# Reading a nanobody interface, replacement by replacement

Let us begin with a glutamate. It sits on a strand of our target, the protein annotated as cytochrome c biogenesis protein, transmembrane region, and our nanobody's CDR2 loop gathers around it.

Here is the target: MKKYIFLLLVFIGLGAQAQIHEPVKWSASIEKISNTEAYLVATATIEKGWHLYSQDVPDGGPVATSFEFDTSSKKFKLIGETEEGEGHVVDDKIFEMKIKYFDNKAVFKQKIKFPPNLKIKITGGVAFMVCDDANCLPPTTEELEFSL

And here is the starting nanobody: EVQLVESGGRLVRTGGSLRLSCAASGYTFGHYVMGWFRQAPGKEREVVAAISSLFGTTWYADSVKGRFTISRDNAKNTVYLQMNSLKPEDTAVYYCARSRRSLDDYTGTEDGLYWGQGTQVTVSS

In silico complex, binder last:
Amino acid sequence: MKKYIFLLLVFIGLGAQAQIHEPVKWSASIEKISNTEAYLVATATIEKGWHLYSQDVPDGGPVATSFEFDTSSKKFKLIGETEEGEGHVVDDKIFEMKIKYFDNKAVFKQKIKFPPNLKIKITGGVAFMVCDDANCLPPTTEELEFSL
Amino acid sequence: EVQLVESGGRLVRTGGSLRLSCAASGYTFGHYVMGWFRQAPGKEREVVAAISSLFGTTWYADSVKGRFTISRDNAKNTVYLQMNSLKPEDTAVYYCARSRRSLDDYTGTEDGLYWGQGTQVTVSS
């Protein structure tokens, strides 16, 4: 009797947590090129059936993926724009336009330049939106941390 | 659609101060650089100042460093340019712009750049 009530309450609690759906998991890493150059690498792991959008999305479409990196220390410089993979270009029925998106995995790379032997934590942020075939989640942000 | 509306341009005398405002609307969610450009008569458009969206990191052209201050109010989606110690050489149409480019590479050119209609600043002798 009390056992079954306890187990039911536990399942209700777990169910409530499972209702907070996060179909994208971000990870951050460094890909060293040389003693003075590296890539800040942001990787999105995307749940089957969900799409993460390109950084280049037409006006009126979903919220584009966008990055910012904290350069206030002035100990490193960003070089160029954040690069992305090929993705998929489709005629999106919800937004009625051609949109580039990623499924399964998306990798974004930001080149940086720095003095030799620099050891620093670099904070960044990603703003993004994900949709499945019928519904979109609200746009949101994720903090990223890179250890150089 | 992104819309940028500049305001605050007027006639001021040398040594005076002026504050420009740029209200942004449309797709305001995301990380981007906002900035101010200017174009004097017969000259190319040049970058004056820029500010990042998340960390508020700033950049200034050498010609205005120490005299101009860029700032932003994220709650109002508004960017400001405080201009002090104005010189006749500061006379120009001032444009607000938004770009996905980083501050270190902010050139005020093409792809992903949105412009306002501009506001005239005239600095008299």

We number each chain sequentially, without an antibody scheme, which makes that glutamate the target's Glu68. Every structure and outcome here is computed rather than measured. Each variant is built on the best design so far, the parent, and compared with it.

## Arg101Asn

In the binder's CDR3, Arg101 forms a salt bridge with target Glu81. If we introduce asparagine, what we see is looser predicted binding, so we keep the parent. The variant has no reliable pose, but a shorter, neutral side chain presumably gives up the charge pairing.

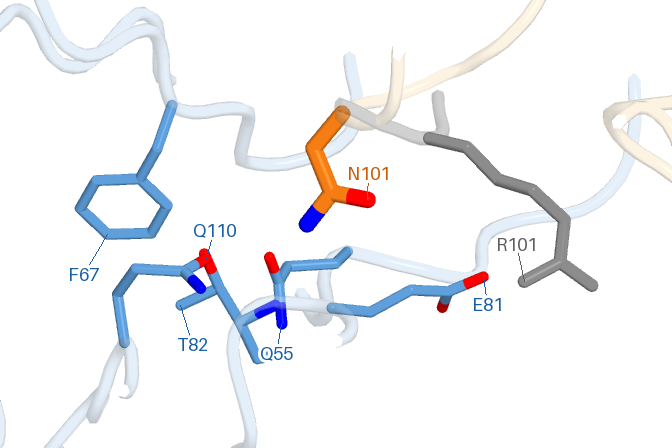
Arg101Asn is overlaid on the parent's pose, with the old side chain gray, the new one orange, and target residues including Gln55 and Glu81 blue. Only one of the repeated predictions is pictured each time, with dashes for its possible hydrogen bonds; the text goes by what most predictions agree on, which may be fewer bonds.

## Phe29Met/Ser102Gly

Phe29 in CDR1 rests against target Val63, Ala127, Pro139 and Thr140, while Ser102 in CDR3 grazes target Leu78 and Gly80. Versus the parent, Phe29Met/Ser102Gly is predicted to bind worse. Its placement is uncertain. Losing a ring from a largely nonpolar patch could matter, as could a more flexible CDR3.

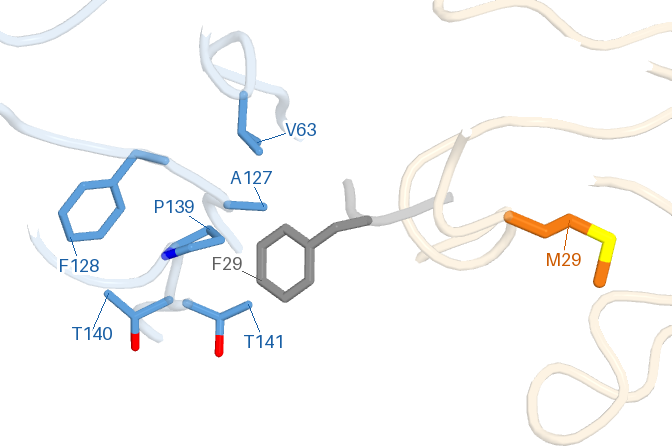
Phe29Met is overlaid on the parent's pose beside target Val63, Ala127, Pro139 and Thr140.

## Tyr27His/Arg100His

Tyr27 in CDR1 has no consistent partner, and Arg100 in CDR3 hydrogen-bonds to the backbone of target Gln55. Histidine at both positions disfavors modelled binding. No dependable pose emerges. Histidine may lack arginine's reach, though we cannot separate the two replacements.

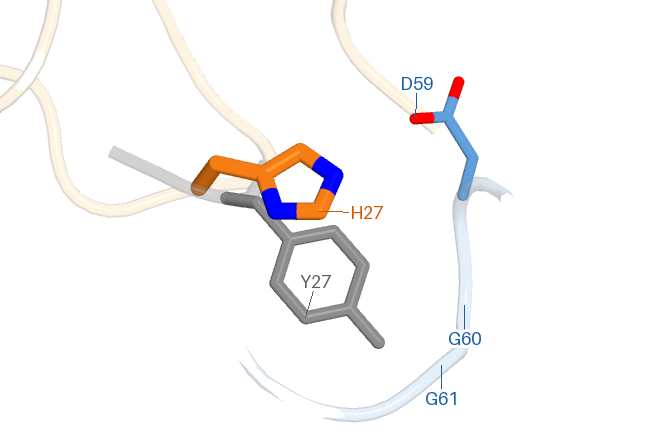
Tyr27His is overlaid on the parent's pose near target Asp59, Gly60 and Gly61.

## Phe55Gln

Now to CDR2, where Phe55 makes a backbone hydrogen bond to target Glu68 and lies against target Glu68, Phe69, Asp70, Thr123 and Gly124. If we introduce glutamine, predicted binding loosens. We cannot place this variant with confidence, but a flexible amide is probably a poor substitute for that broad ring.

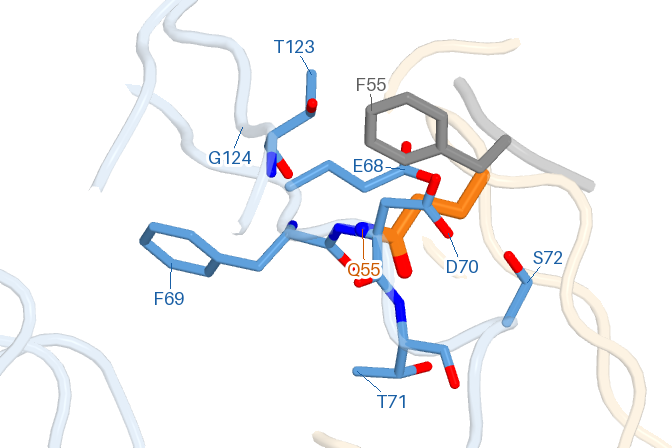
Phe55Gln is overlaid on the parent's pose among target Glu68, Phe69, Asp70, Thr123 and Gly124.

## His31Leu

His31 in CDR1 makes a backbone hydrogen bond to target Ser66 and touches target Ser66, Phe67, Glu68, Val126 and Ala127. Versus the parent, His31Leu is predicted to bind better, and it becomes our new parent.

Leucine keeps all those contacts and adds target Gly125. A nonpolar side chain likely fits more comfortably against these strands, with no ring nitrogens to shield from water.

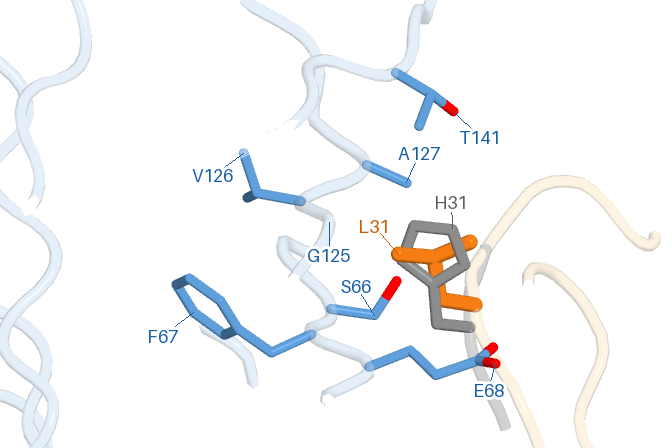
His31Leu is shown with target Ser66 through Glu68 and Gly125 through Ala127.

## Thr57Tyr

Thr57 in CDR2 leans on target Ser72. Tyrosine here disfavors binding in the prediction. It reaches target Asp70 as well as Ser72, but binder Ser53 loses a hydrogen bond to target Glu68. The added bulk may buy its new contact by disturbing a more useful one.

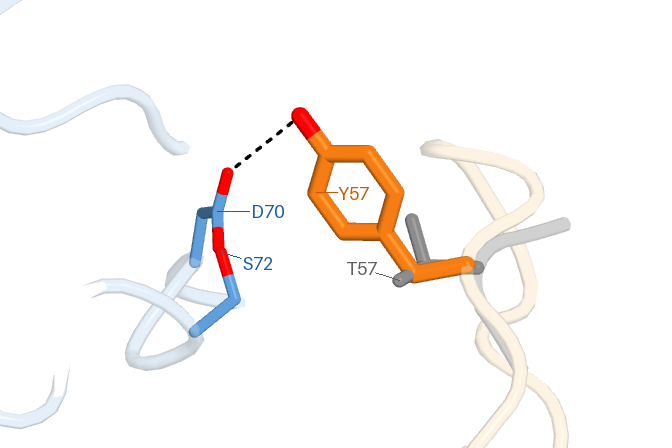
Thr57Tyr appears beside target Asp70 and Ser72, with the parent laid onto the variant's pose.

## Leu31Val/Phe55Tyr

Binder Leu31 covers the target strands around Phe67 and Val126, and binder Phe55 lies by target Asp70 and Thr123. If we introduce valine and tyrosine respectively, we see far looser predicted binding. The pose is unresolved. Valine may be too short, or the added hydroxyl hard to accommodate, or both.

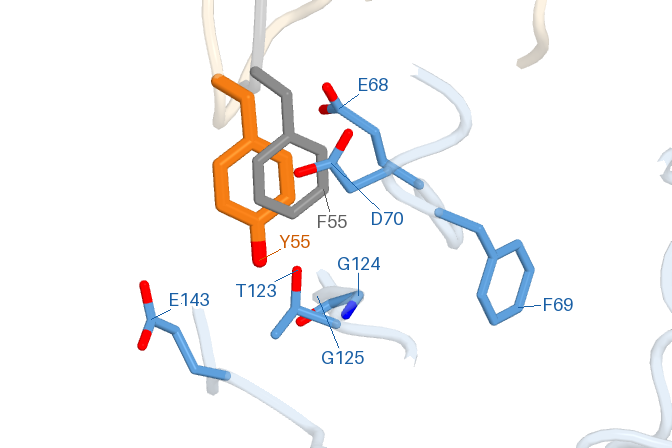
Phe55Tyr is shown with target Glu68, Asp70, Thr123 and Glu143.

## Gly56Pro/Asp105Thr

Gly56 in CDR2 just brushes target Glu68, and Asp105 in CDR3 skims target Leu78, Gly80 and Glu81. Versus the parent, Gly56Pro/Asp105Thr is expected to bind far worse. We get no trustworthy pose, and such light contacts explain little. Proline might distort CDR2, but it is not tested alone.

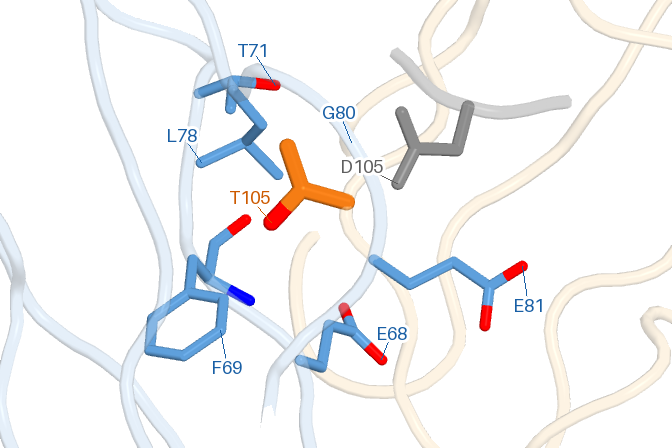
Asp105Thr is overlaid on the parent's pose near target Leu78, Gly80 and Glu81.

## Ser52Leu

Ser52 in CDR2 touches target Glu68 and hydrogen-bonds to it. Leucine at this position disfavors computed binding.

It contacts target Glu68 and Asp70, but the hydrogen bond is gone. Binder Leu54 and Phe55 also lose their packing against target Glu68 and Phe69 respectively, and binder Tyr114 loses its hydrogen bond to target Asp59. A small hydroxyl seems to suit the carboxylate better than a bulky hydrocarbon does.

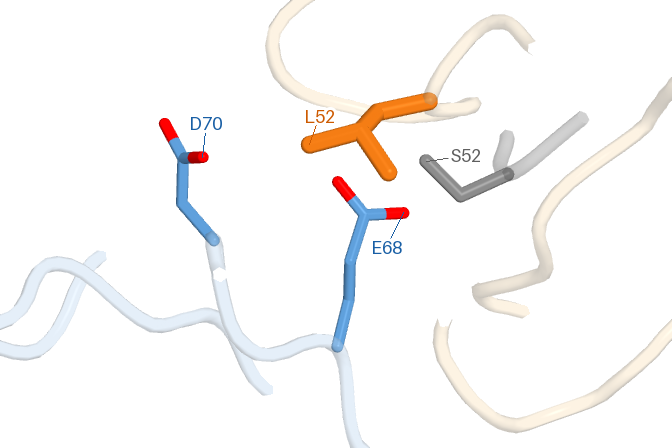
Ser52Leu is shown beside target Glu68 and Asp70.

## Gly30Tyr/Arg100Gln

Gly30 in CDR1 sits at the fringe of target Ser66 and Ala127, while binder Arg100 hydrogen-bonds to the backbone of target Gln55. If we introduce Gly30Tyr/Arg100Gln, predicted binding becomes much looser. Without a settled pose, we can only suspect crowding by tyrosine or the loss of arginine's reach and charge.

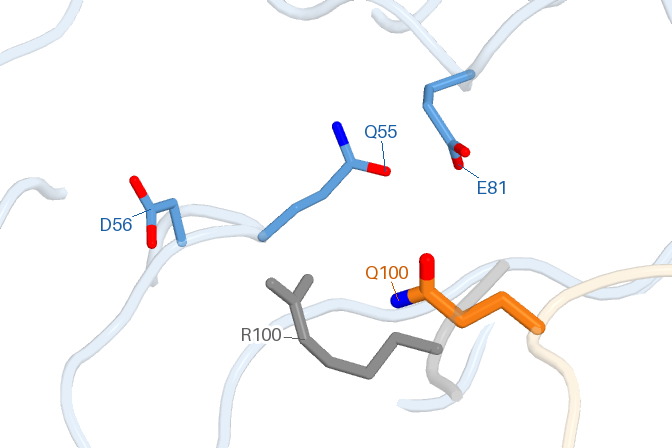
Arg100Gln is shown with target Gln55, Asp56 and Glu81.

## Ser52Arg/Phe55His

Both of these CDR2 residues touch target Glu68, with Ser52 hydrogen-bonding through its hydroxyl and Phe55 through its backbone. Against the parent, Ser52Arg/Phe55His is predicted to bind far worse. No clear arrangement emerges. Arginine could complement a glutamate in principle, but it may be too large here, and the ring at binder position 55 changes too.

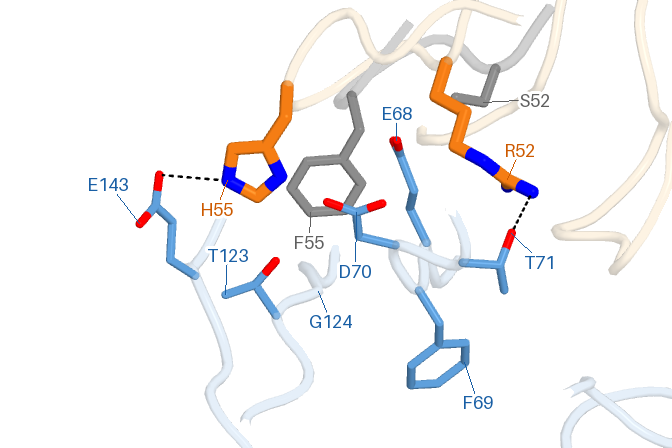
Ser52Arg/Phe55His is shown among target Glu68, Asp70, Thr123 and Glu143.

## Phe55His

Now take Phe55His alone, replacing the ring that spans target Glu68 through Asp70, Thr123 and Gly124. This replacement disfavors predicted binding.

Histidine trades those contacts for a hydrogen bond to target Glu143. Binder Leu54 gains target Gly124, and binder Arg101 swaps its salt bridge for a hydrogen bond to the backbone of target Gly80. Binder Tyr114 loses its bond to target Asp59, and binder Lys65 approaches the like-charged target Lys74. Broad packing appears worth more than the new polar bond. The larger loss in the previous variant suggests that binder Arg52 carries its own cost.

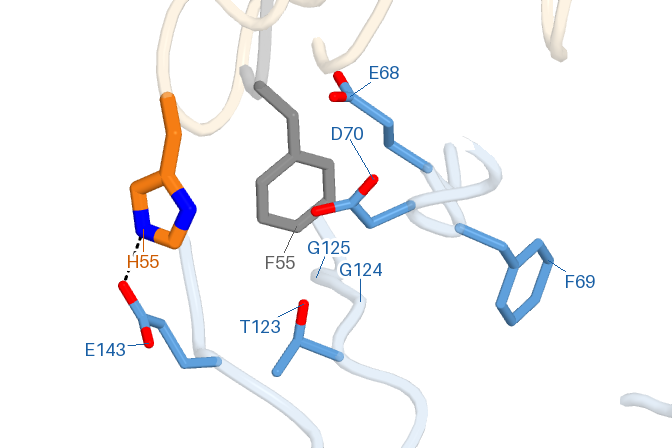
Phe55His is shown with target Glu68, Asp70, Gly124 and Glu143.

## Leu31Asp

Back in CDR1, Leu31 lies across target Ser66 through Glu68 and Gly125 through Ala127. If we introduce aspartate, what we see is far looser modelled binding. The pose is undetermined, but burying a negative charge next to target Glu68 is likely to be expensive.

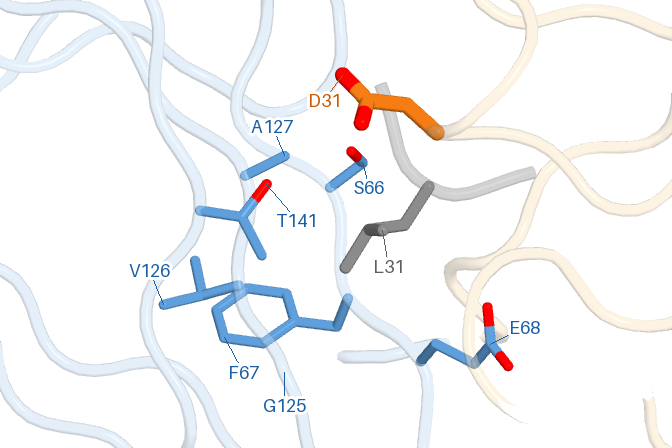
Leu31Asp is overlaid on the parent's pose among target Ser66, Glu68, Val126 and Ala127.

## Ser52Thr/Leu54Tyr

Ser52 and Leu54 in CDR2 both touch target Glu68, hydrogen-bonding to it through side chain and backbone respectively. Versus the parent, Ser52Thr/Leu54Tyr is predicted to bind better, so we carry both replacements forward.

Threonine preserves the hydroxyl's bond, while tyrosine keeps the backbone bond and extends to target Thr141. The pair plausibly widens the interface while retaining its hold on the glutamate, though we cannot credit either replacement alone.

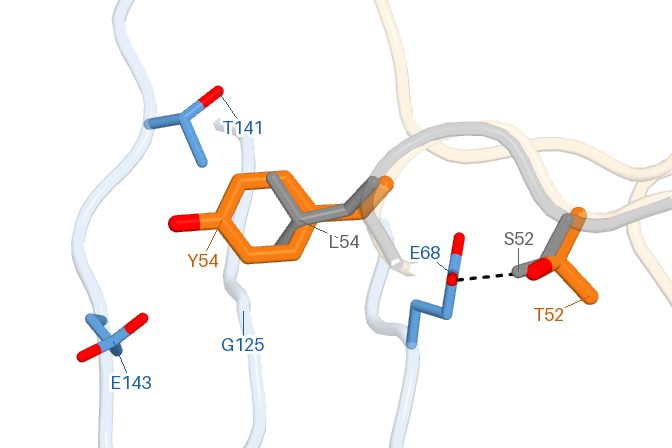
Ser52Thr/Leu54Tyr is shown with target Glu68, Gly125, Thr141 and Glu143.

## Leu103Thr

Leu103 in CDR3 makes no persistent contact with the target. Threonine here strongly disfavors predicted binding.

It grazes target Ser66 and Phe67, and the nanobody shifts. Binder Leu31 and Tyr54 pick up target Pro139 and Glu143 respectively, but binder Phe29 comes away from target Ala127, Pro139 and Thr140. Perhaps the leucine supports the loop arrangement that holds Phe29 in place.

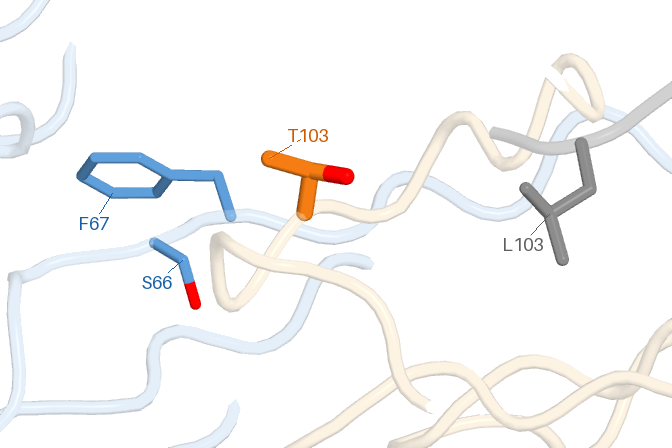
Leu103Thr appears near target Ser66 and Phe67, with the parent laid onto the variant's pose.

## Leu31Pro

Besides covering the target's strands, binder Leu31 makes a backbone hydrogen bond to target Ser66. If we introduce proline, computed binding is far looser. We have no firm pose to inspect. Proline lacks an amide hydrogen and constrains the backbone, so both bonding and packing could suffer.

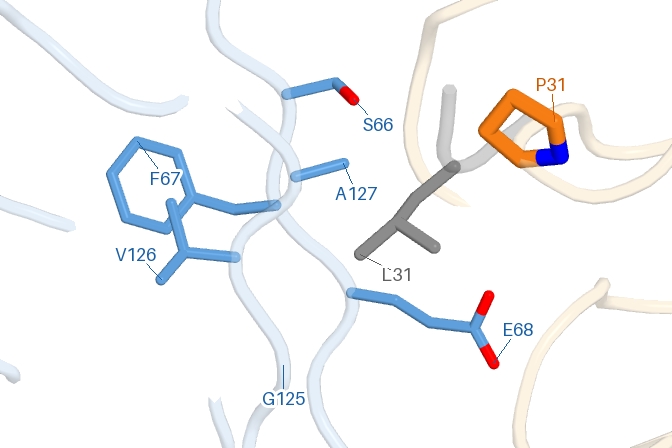
Leu31Pro is overlaid on the parent's pose beside target Ser66, Phe67, Val126 and Ala127.

## Gly112Tyr

Gly112 in CDR3 has no regular partner on the target. Versus the parent, Gly112Tyr is predicted to bind far better, and it takes over as parent.

The tyrosine has no regular partner either. Elsewhere, binder Phe29 gains target Thr141, binder Tyr54 gains target Glu143, and binder Ser102 hydrogen-bonds to the backbone of target Phe69. Meanwhile, binder Phe55 leaves target Phe69, and binder Arg100 loses a salt bridge to target Asp56. Direct contact cannot explain the gain, but replacing glycine may steady CDR3.

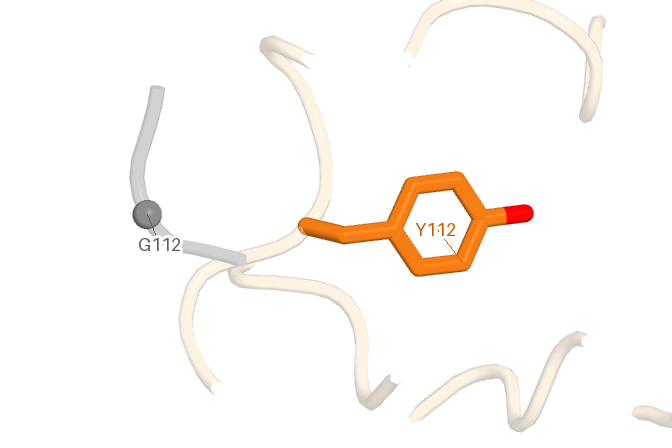
Gly112Tyr is shown with the parent laid onto the variant's pose and no target residue near enough to draw.

## Thr52Val/Arg101Ser

Binder Thr52 hydrogen-bonds to target Glu68, while binder Arg101 now bonds to the backbone of target Gly80 and rests on target Glu81. Together, Thr52Val/Arg101Ser strongly disfavors modelled binding, and the parent stays.

Valine touches the glutamate without bonding to it, and serine scarcely reaches target Glu81. Binder Ser53 regains a hydrogen bond to target Glu68 and binder Phe55 regains target Phe69, but binder Tyr54 loses target Glu143. The lost polar contacts are a likely cause, in proportions we cannot assign.

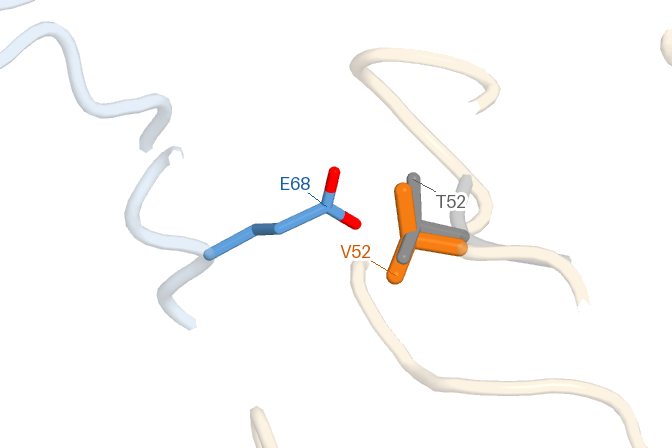
Thr52Val is shown beside target Glu68.

## His31Leu/Ser52Thr/Leu54Tyr/Gly112Tyr

Our best design carries these four replacements and is predicted to bind far better than the start.

Its sequence is: EVQLVESGGRLVRTGGSLRLSCAASGYTFGLYVMGWFRQAPGKEREVVAAITSYFGTTWYADSVKGRFTISRDNAKNTVYLQMNSLKPEDTAVYYCARSRRSLDDYTGTEDYLYWGQGTQVTVSS

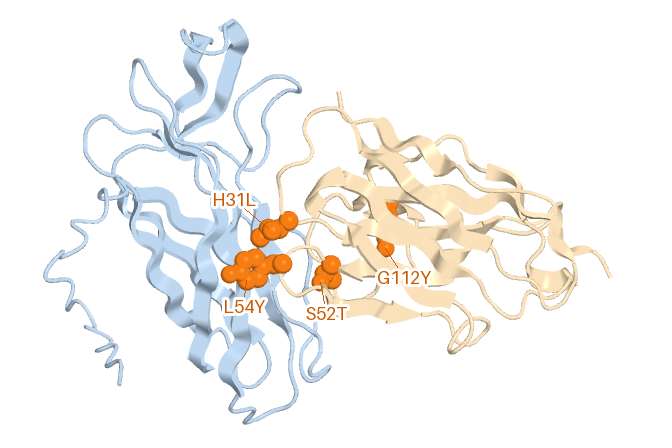
The whole final complex shows the target in pale blue and the binder in pale orange, with Leu31, Thr52, Tyr54 and Tyr112 of the binder as orange spheres.

So what does this target want? The predictions favor a CDR2 that surrounds target Glu68 with hydrogen bonds, from a small hydroxyl side chain at binder position 52 and the backbone of positions 53 through 55. They favor phenylalanine at 55, and tyrosine at 54 when paired with threonine at 52. In CDR1, they favor nonpolar leucine at 31 against the target's strands, with Phe29 covering the patch around target Val63 and Pro139.

In CDR3, the favored design keeps Arg100 and Arg101 beside target Glu81, with Arg100 now making the salt bridge, while binder Ser102 and Asp104 hydrogen-bond to the backbone of target Phe69 and Leu78. The predictions also favor leucine at binder position 103 and tyrosine at 112, apparently as indirect support.

They steer us away from aspartate or proline at binder position 31, bulk at 52 or 57, polar substitutes at 55, and short, neutral side chains at 101.